Client: What chemical problem does this site pose? The target is a transcriptional regulator, with this sequence: MNDFFLATNRSIAVNDIEVRQIQMKDFDTLAAHAEPIKQFLKDKDHSDEILTELFAAHGMQVISTIACVTDLDNQSLFKLASNEQAFKQLLKTVFLVNQAYFKYEKPKHGAIKAQTSEATWFDSFQFLVSMGHQHSEIMEMTYGAFDGYVKAASKMHRQGIINSAVAARVAQADKKGFETFKKDMSSD

The starting design is a 66-residue minibinder: MEEEELKKALKELVIRFLRKQEESGKGKKLSEEEFKKEFEELFEIFMNLYKNNKWFDLEKFIKYSR

Here is the predicted structure of the unmutated complex.
Amino acid sequence: MNDFFLATNRSIAVNDIEVRQIQMKDFDTLAAHAEPIKQFLKDKDHSDEILTELFAAHGMQVISTIACVTDLDNQSLFKLASNEQAFKQLLKTVFLVNQAYFKYEKPKHGAIKAQTSEATWFDSFQFLVSMGHQHSEIMEMTYGAFDGYVKAASKMHRQGIINSAVAARVAQADKKGFETFKKDMSSD
Amino acid sequence: MEEEELKKALKELVIRFLRKQEESGKGKKLSEEEFKKEFEELFEIFMNLYKNNKWFDLEKFIKYSR
Repeated sequence: MNDFFLATNRSIAVNDIEVRQIQMKDFDTLAAHAEPIKQFLKDKDHSDEILTELFAAHGMQVISTIACVTDLDNQSLFKLASNEQAFKQLLKTVFLVNQAYFKYEKPKHGAIKAQTSEATWFDSFQFLVSMGHQHSEIMEMTYGAFDGYVKAASKMHRQGIINSAVAARVAQADKKGFETFKKDMSSD
Repeated sequence: MEEEELKKALKELVIRFLRKQEESGKGKKLSEEEFKKEFEELFEIFMNLYKNNKWFDLEKFIKYSR
């Protein structure tokens, strides 16, 4: 999904069923059902065979996940499951529309921060508030928009730190010390 | 698993599911007659899936939904 789809609360209809992007205000409810699905799909495609295996292993979680992002209740979804093609088409659309959550991202080598297990969602909420977002706007964001804003804000914050370090070093450095600083800051 | 044992496990699952649905606030509290009607409909949906739909593995579904 492109950034304009993620930044807006767009949806896709399939067989007259609107599939929504999960919003931050409902994200914890979705994640409670969908995290086992995401782990099951790790390194797998969304073929009909894989979806059959997924439904057999995590059927209630699949139903609950779809219910989070559609207007269908669980009973209606179980009725729909009798039509294999329609149900699988719906499920594929749920994964497509919510790709920002379901996409598996491999950890970078050595990228695990010592504070990752201690980080809270409020660290990210407060970070966006400090960058000018309002709490109510954050809660209405799609997960994809939220994730995109956090990543963009982090990039801007790091660039600001680099810019401040360069300015301070330029003000104080002799030629040799300044060249060493610039090299170290460029060696990512 | 024997069919009668499967039906018993499924009945228990359907009852639990309907009661969770009432507790979630998305469903209304049901009268005794309404609950019985919803139970019979949902039980028949699962039995039809079991008997008529090869892609649905009811035994696995029950085991993972307990």

Consultant: The binder has to cover a helical surface where the target's nonpolar F55, M60 and F78 lie among small residues such as A56 and A81 and polar ones such as N74 and Q75. Every structure and outcome we discuss is computed, not measured.

Client: Binder loop residue F56 rests on target F55, and D57 grazes target A56. Is F56L with D57E predicted to improve binding?

Consultant: No, predicted binding is worse than for the starting design, and no reliable pose emerges. Losing an aromatic pairing may hurt, but the two edits can't be separated.

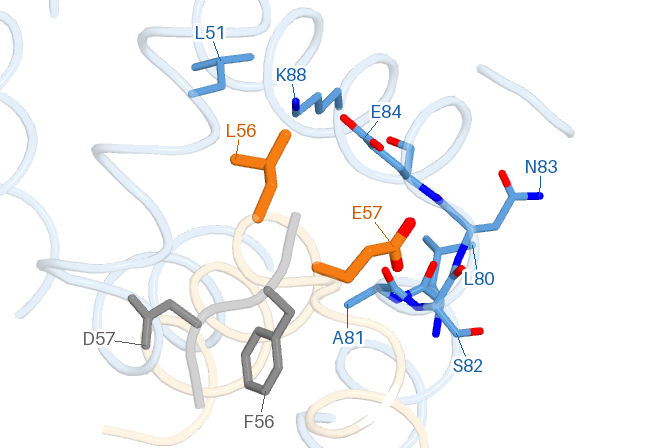
F56L and D57E laid onto the earlier pose near target A81, S82 and E84, with old side chains gray, new ones orange and target residues blue. Throughout, dashed lines are the polar contacts of just the one model drawn; the text goes by what most predictions agree on, which may be fewer bonds.

Client: In binder helix 2, E38 hydrogen-bonds to target Q75, and I45 lies against target F78 and K79. Does predicted binding get worse or better with E38F and I45V?

Consultant: Most likely neither. F38 only brushes Q75, while V45 keeps both partners. The hydrogen bond seems dispensable, and the smaller valine adequate.

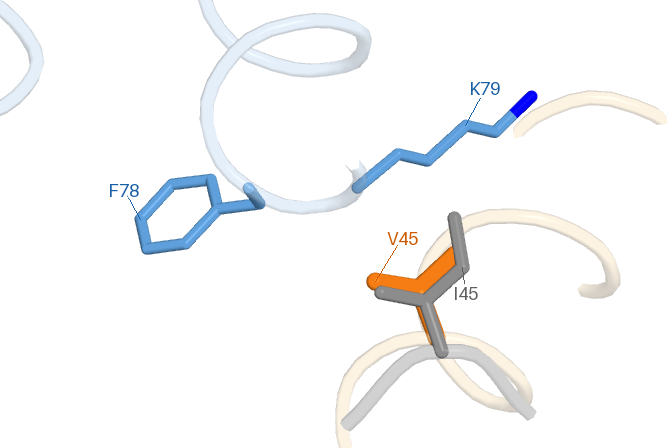
I45V with target F78 and K79.

Client: Binder I45 and F46 both touch target F78. Do I45Y and F46Y together weaken or strengthen the modelled grip?

Consultant: They weaken it, leaving the binder's placement uncertain. Extra bulk at 45 or a hydroxyl in nonpolar surroundings at 46 could be responsible.

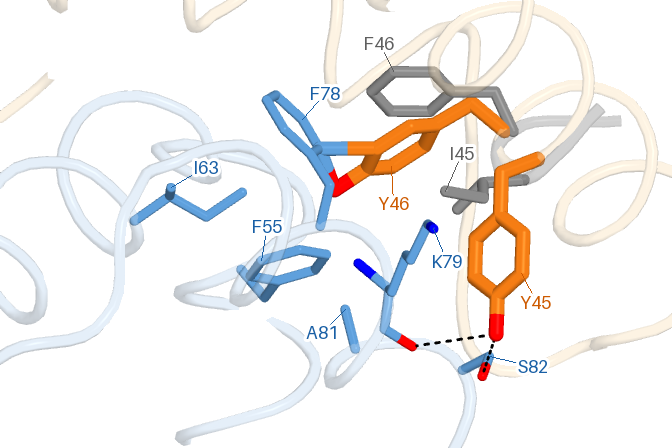
I45Y and F46Y near target F55, I63, F78 and K79.

Client: Binder Q21, in helix 1, has no consistent target contact, while F61, in helix 3, covers target G59, M60 and F78. Does the Q21R and F61Y variant enhance predicted binding?

Consultant: No, it reduces it, and there is no dependable pose. Burying a hydroxyl against that greasy patch may be costly, though the arginine could contribute.

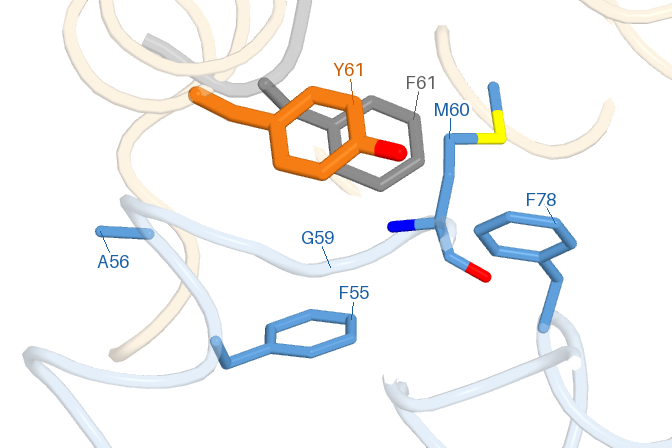
F61Y near target G59, M60 and F78.

Client: Could Q21N alone, shortening that same binder side chain, weaken the interaction?

Consultant: Unlikely; it is predicted to stay similar. N21 finds no lasting partner either, which probably explains why. The starting design remains the running best.

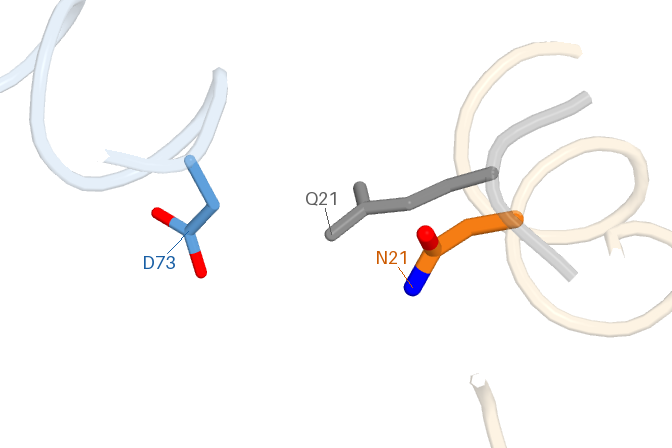
Q21N near target D73.

Client: Binder S24, in helix 1, has no regular contact, and loop residue N53 skims target A81 and S82. Is S24E with N53A predicted to improve binding?

Consultant: Yes, by a large margin, and both edits enter the running best. A53 settles against S82, while E24 has no steady partner. A small nonpolar group may fit there more easily than an amide, but the contacts hardly explain so large a gain, and neither edit can claim it alone.

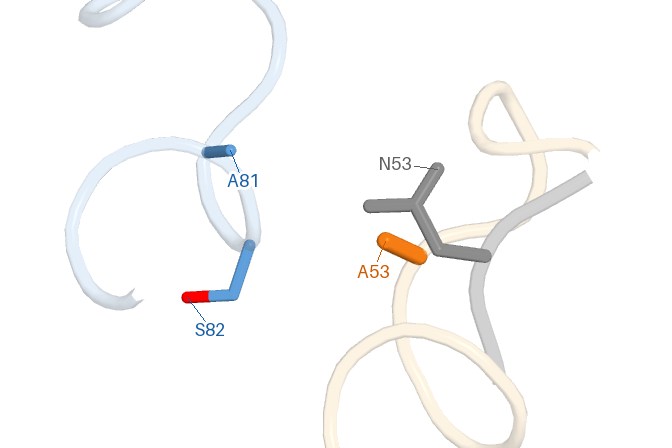
N53A with target A81 and S82.

Client: Binder F17, in helix 1, meets target M60 and N74. Does predicted binding get worse or better with F17L?

Consultant: Most likely neither. L17 keeps M60 but loses N74, and binder L13 also slips off M60. A nonpolar side chain may be enough here, ring or no ring.

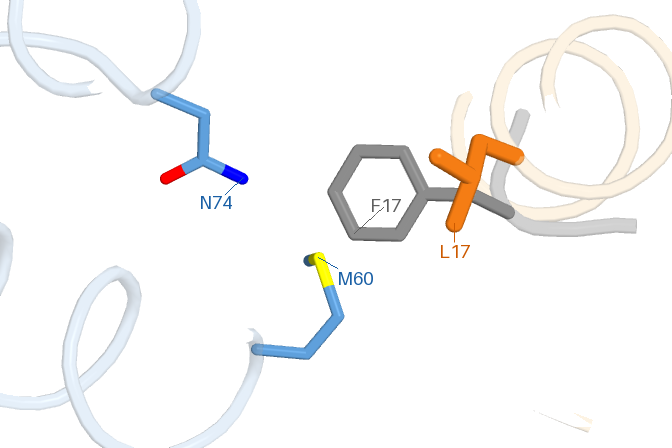
F17L with target M60 and N74.

Client: Binder L42, in helix 2, lightly touches target Q75 and F78, and F56 still rests on target F55. Do L42A and F56Y weaken or strengthen the modelled grip?

Consultant: They weaken it greatly, with no trustworthy pose. Alanine might leave a cavity beneath the helix, or the new hydroxyl might disturb the loop.

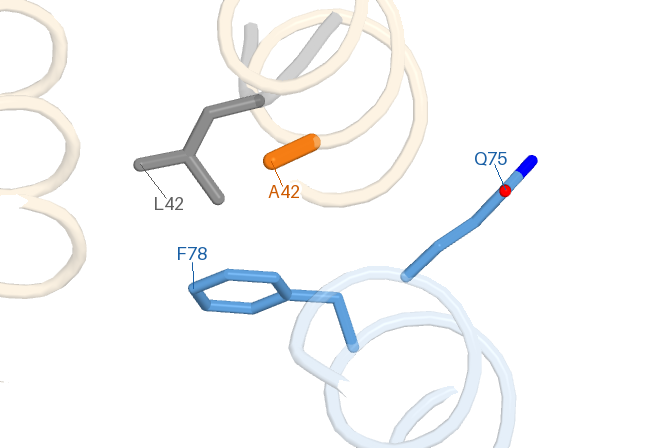
L42A near target Q75 and F78.

Client: Binder L49, further along helix 2, sits against target F78, A81 and S82. Does the L49A variant enhance predicted binding?

Consultant: No, it sharply reduces it, and the binder has no settled placement. This single edit isolates the position: leucine probably fills a space that a methyl group cannot.

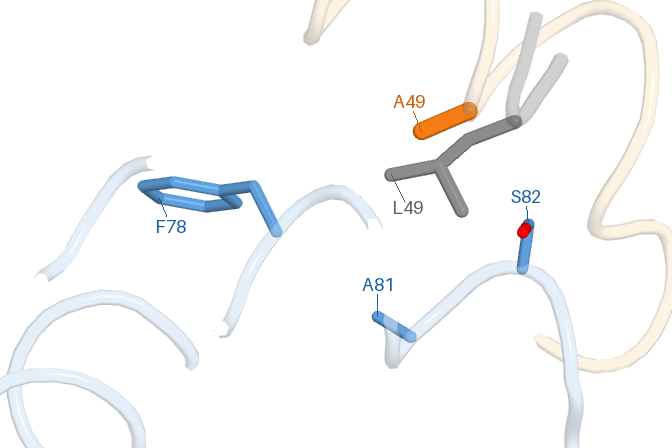
L49A near target F78, A81 and S82.

Client: Also in binder helix 2, E41 grazes target Q75 and N48 grazes target S82. Could E41D with N48Y weaken the interaction?

Consultant: Yes, the prediction is that it does. D41 still only grazes Q75, Y48 presses on S82, and binder Y64 gains contact with target A56. The added contacts don't explain the decline, but they show that touching more of the target needn't help.

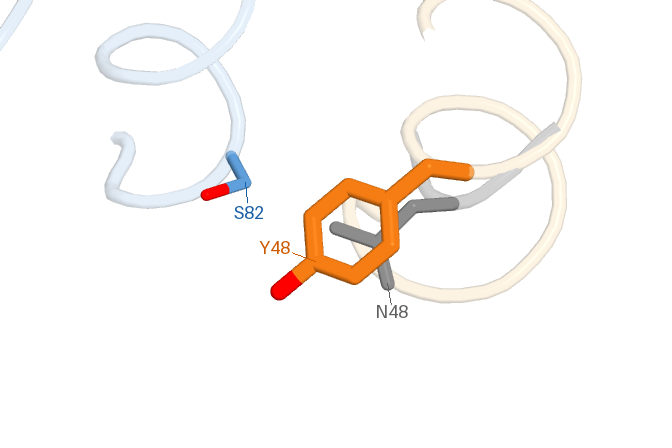
N48Y with target S82.

Client: Take binder L49, on target F78, A81 and S82, and binder F56, on target F55. Is L49K with F56E predicted to improve binding?

Consultant: No, predicted binding is far worse, without a credible pose. Both edits put charges where nonpolar groups met the target, and shedding their water is probably expensive. Either could be enough.

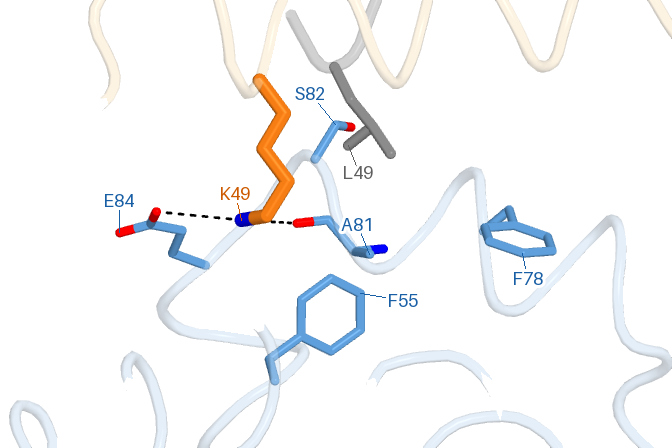
L49K near target F55, F78, A81 and S82.

Client: Binder loop residue W55 spans target T52, F55, A81, E84, F87 and K88, and hydrogen-bonds to the A81 backbone. Binder E38 bonds to target Q75. Does predicted binding get worse or better with E38H and W55H?

Consultant: Much worse, most likely, and the pose becomes uncertain. Since an earlier variant tolerated losing E38, I suspect W55H: histidine is too small to cover what tryptophan does. That is an inference, as the edits came together.

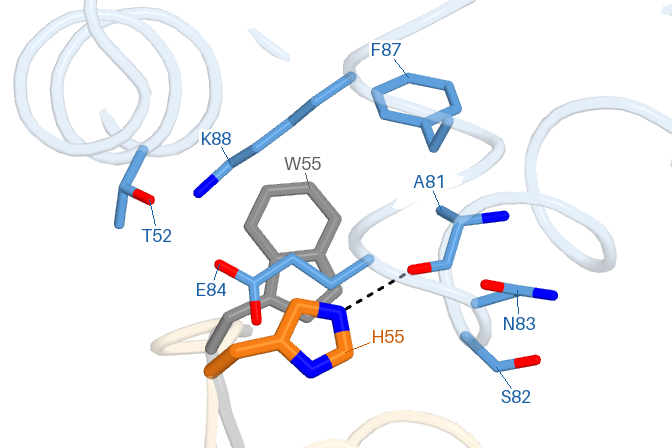
W55H near target T52, A81, E84, F87 and K88.

Client: Binder K20, in helix 1, has no steady partner, and Y64, in helix 3, leans on target A57. Do K20R and Y64N weaken or strengthen the modelled grip?

Consultant: They strengthen it, and both join the running best. N64 keeps A57 and hydrogen-bonds to the backbone of target A56. R20 remains unpartnered, but binder Q21 now bonds to target N74. A short amide may suit the exposed backbone, though the credit can't be divided.

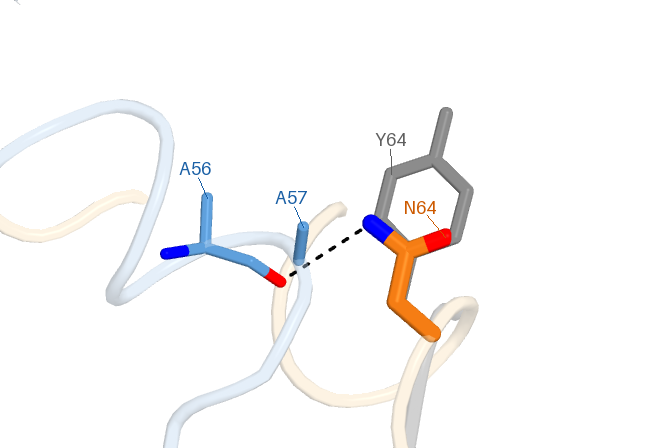
Y64N with target A56 and A57.

Client: In this running best, binder A53 just brushes target A81 and S82, while F61 covers target F55, G59, M60 and F78. Does the A53Y and F61W variant enhance predicted binding?

Consultant: No, it reduces it greatly. Y53 lies on S82, and W61 keeps the old partners while adding target A56, including a hydrogen bond between backbones. Binder F46 gains target M60, but binder W55 loses its packing against target A81. The two larger rings may crowd the interface and shift the tryptophan loop.

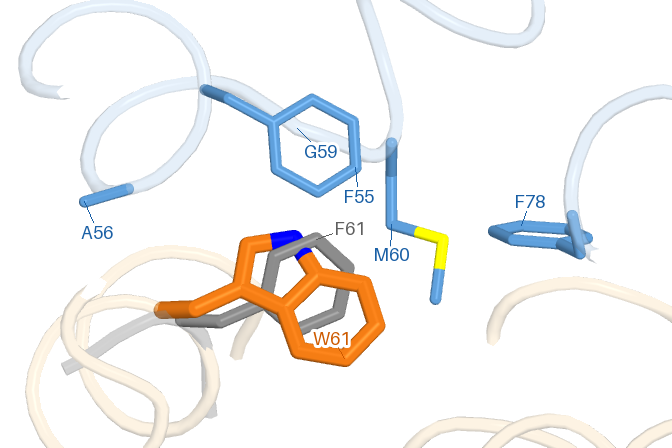
F61W with target F55, A56, G59, M60 and F78.

Client: Binder F46 lies against target F78. Could F46I weaken the interaction?

Consultant: Unlikely; it is predicted to strengthen it, and becomes part of the running best. I46 keeps F78, and contacts appear elsewhere: binder E24 hydrogen-bonds to target H33, binder K26 meets target T29, and binder L42 meets target N74. A smaller, still nonpolar side chain may let the helices seat better.

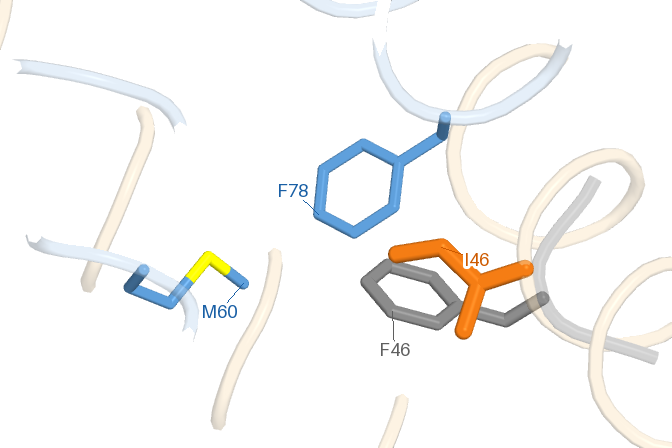
F46I with target M60 and F78.

Client: Binder F17 still touches target M60 and N74. Is F17W predicted to improve binding?

Consultant: No, it's roughly neutral. W17 additionally reaches target I63 and F78, but binder E24 loses its bond to target H33. Together with the leucine variant, this suggests that position 17 accepts nonpolar side chains of quite different sizes.

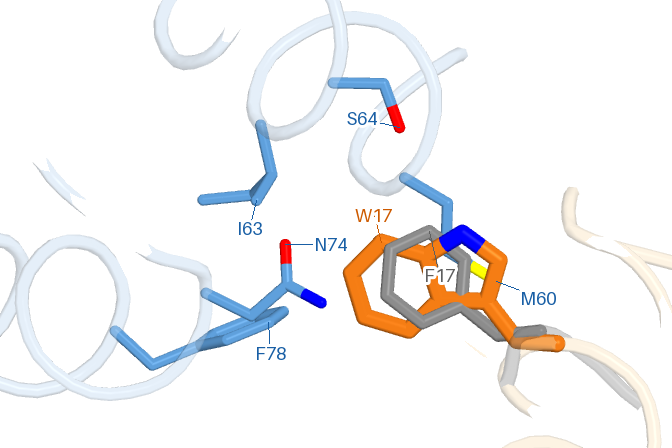
F17W with target M60, I63, N74 and F78.

Client: Binder E24 bonds to target H33, and I45 lies against target Q75, F78 and K79. Does predicted binding get worse or better with E24A and I45E?

Consultant: Most likely neither, so the running best stands. A24 has no steady contact, and E45 keeps Q75 and K79 but leaves F78. Binder E41 trades its hydrogen bond to Q75 for packing, while binder L13 and K26 lose target M60 and T29. Glutamate near the positive K79 may offset the losses, or these contacts may matter little.

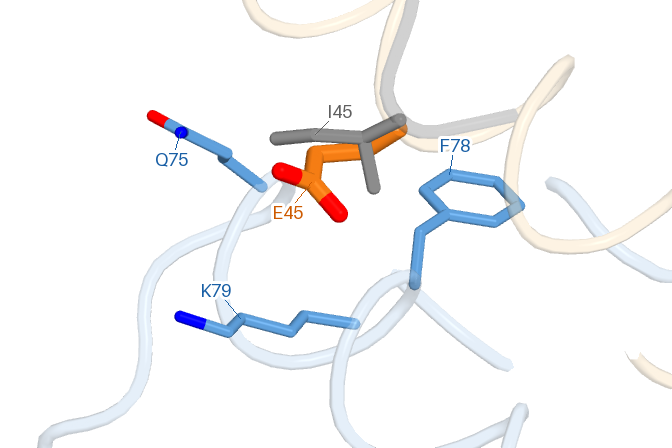
I45E with target Q75, F78 and K79.

Client: Which design is best overall?

Consultant: The one carrying K20R, S24E, F46I, N53A and Y64N. It is predicted to bind far better than the start, with a confidently modelled interface: MEEEELKKALKELVIRFLRRQEEEGKGKKLSEEEFKKEFEELFEIIMNLYKNAKWFDLEKFIKNSR

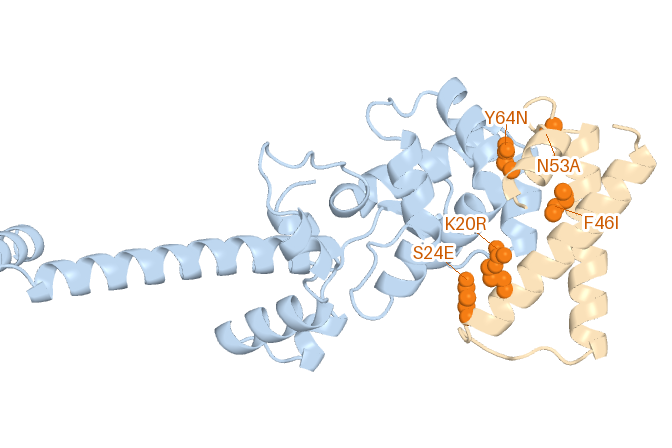
The final complex, with the target pale blue, the binder pale orange and side chains that differ from the start as orange spheres.

Client: What does this target want from a binder?

Consultant: The predictions favor a closely fitted nonpolar center. On the binder, that means leucine at 49 against target A81 and S82, isoleucine over phenylalanine at 46 against target F78, and tryptophan at 55, reaching target F87 and bonding to the A81 backbone. They also favor keeping binder L42, F56 and F61, although these, like W55, changed only in paired edits.

Around that center, they favor alanine at binder position 53 and asparagine at 64, each introduced with a companion edit. Binder position 17 accepts several large nonpolar residues, 45 tolerates valine or glutamate in the pairs tried, and the hydrogen bonds from binder E24 and E38 look optional.

They disfavor shrinking binder L49 or W55, and placing charges, hydroxyls or larger rings against the target's F55 and F78 patch. In these models, a longer list of contacts is no substitute for a good fit.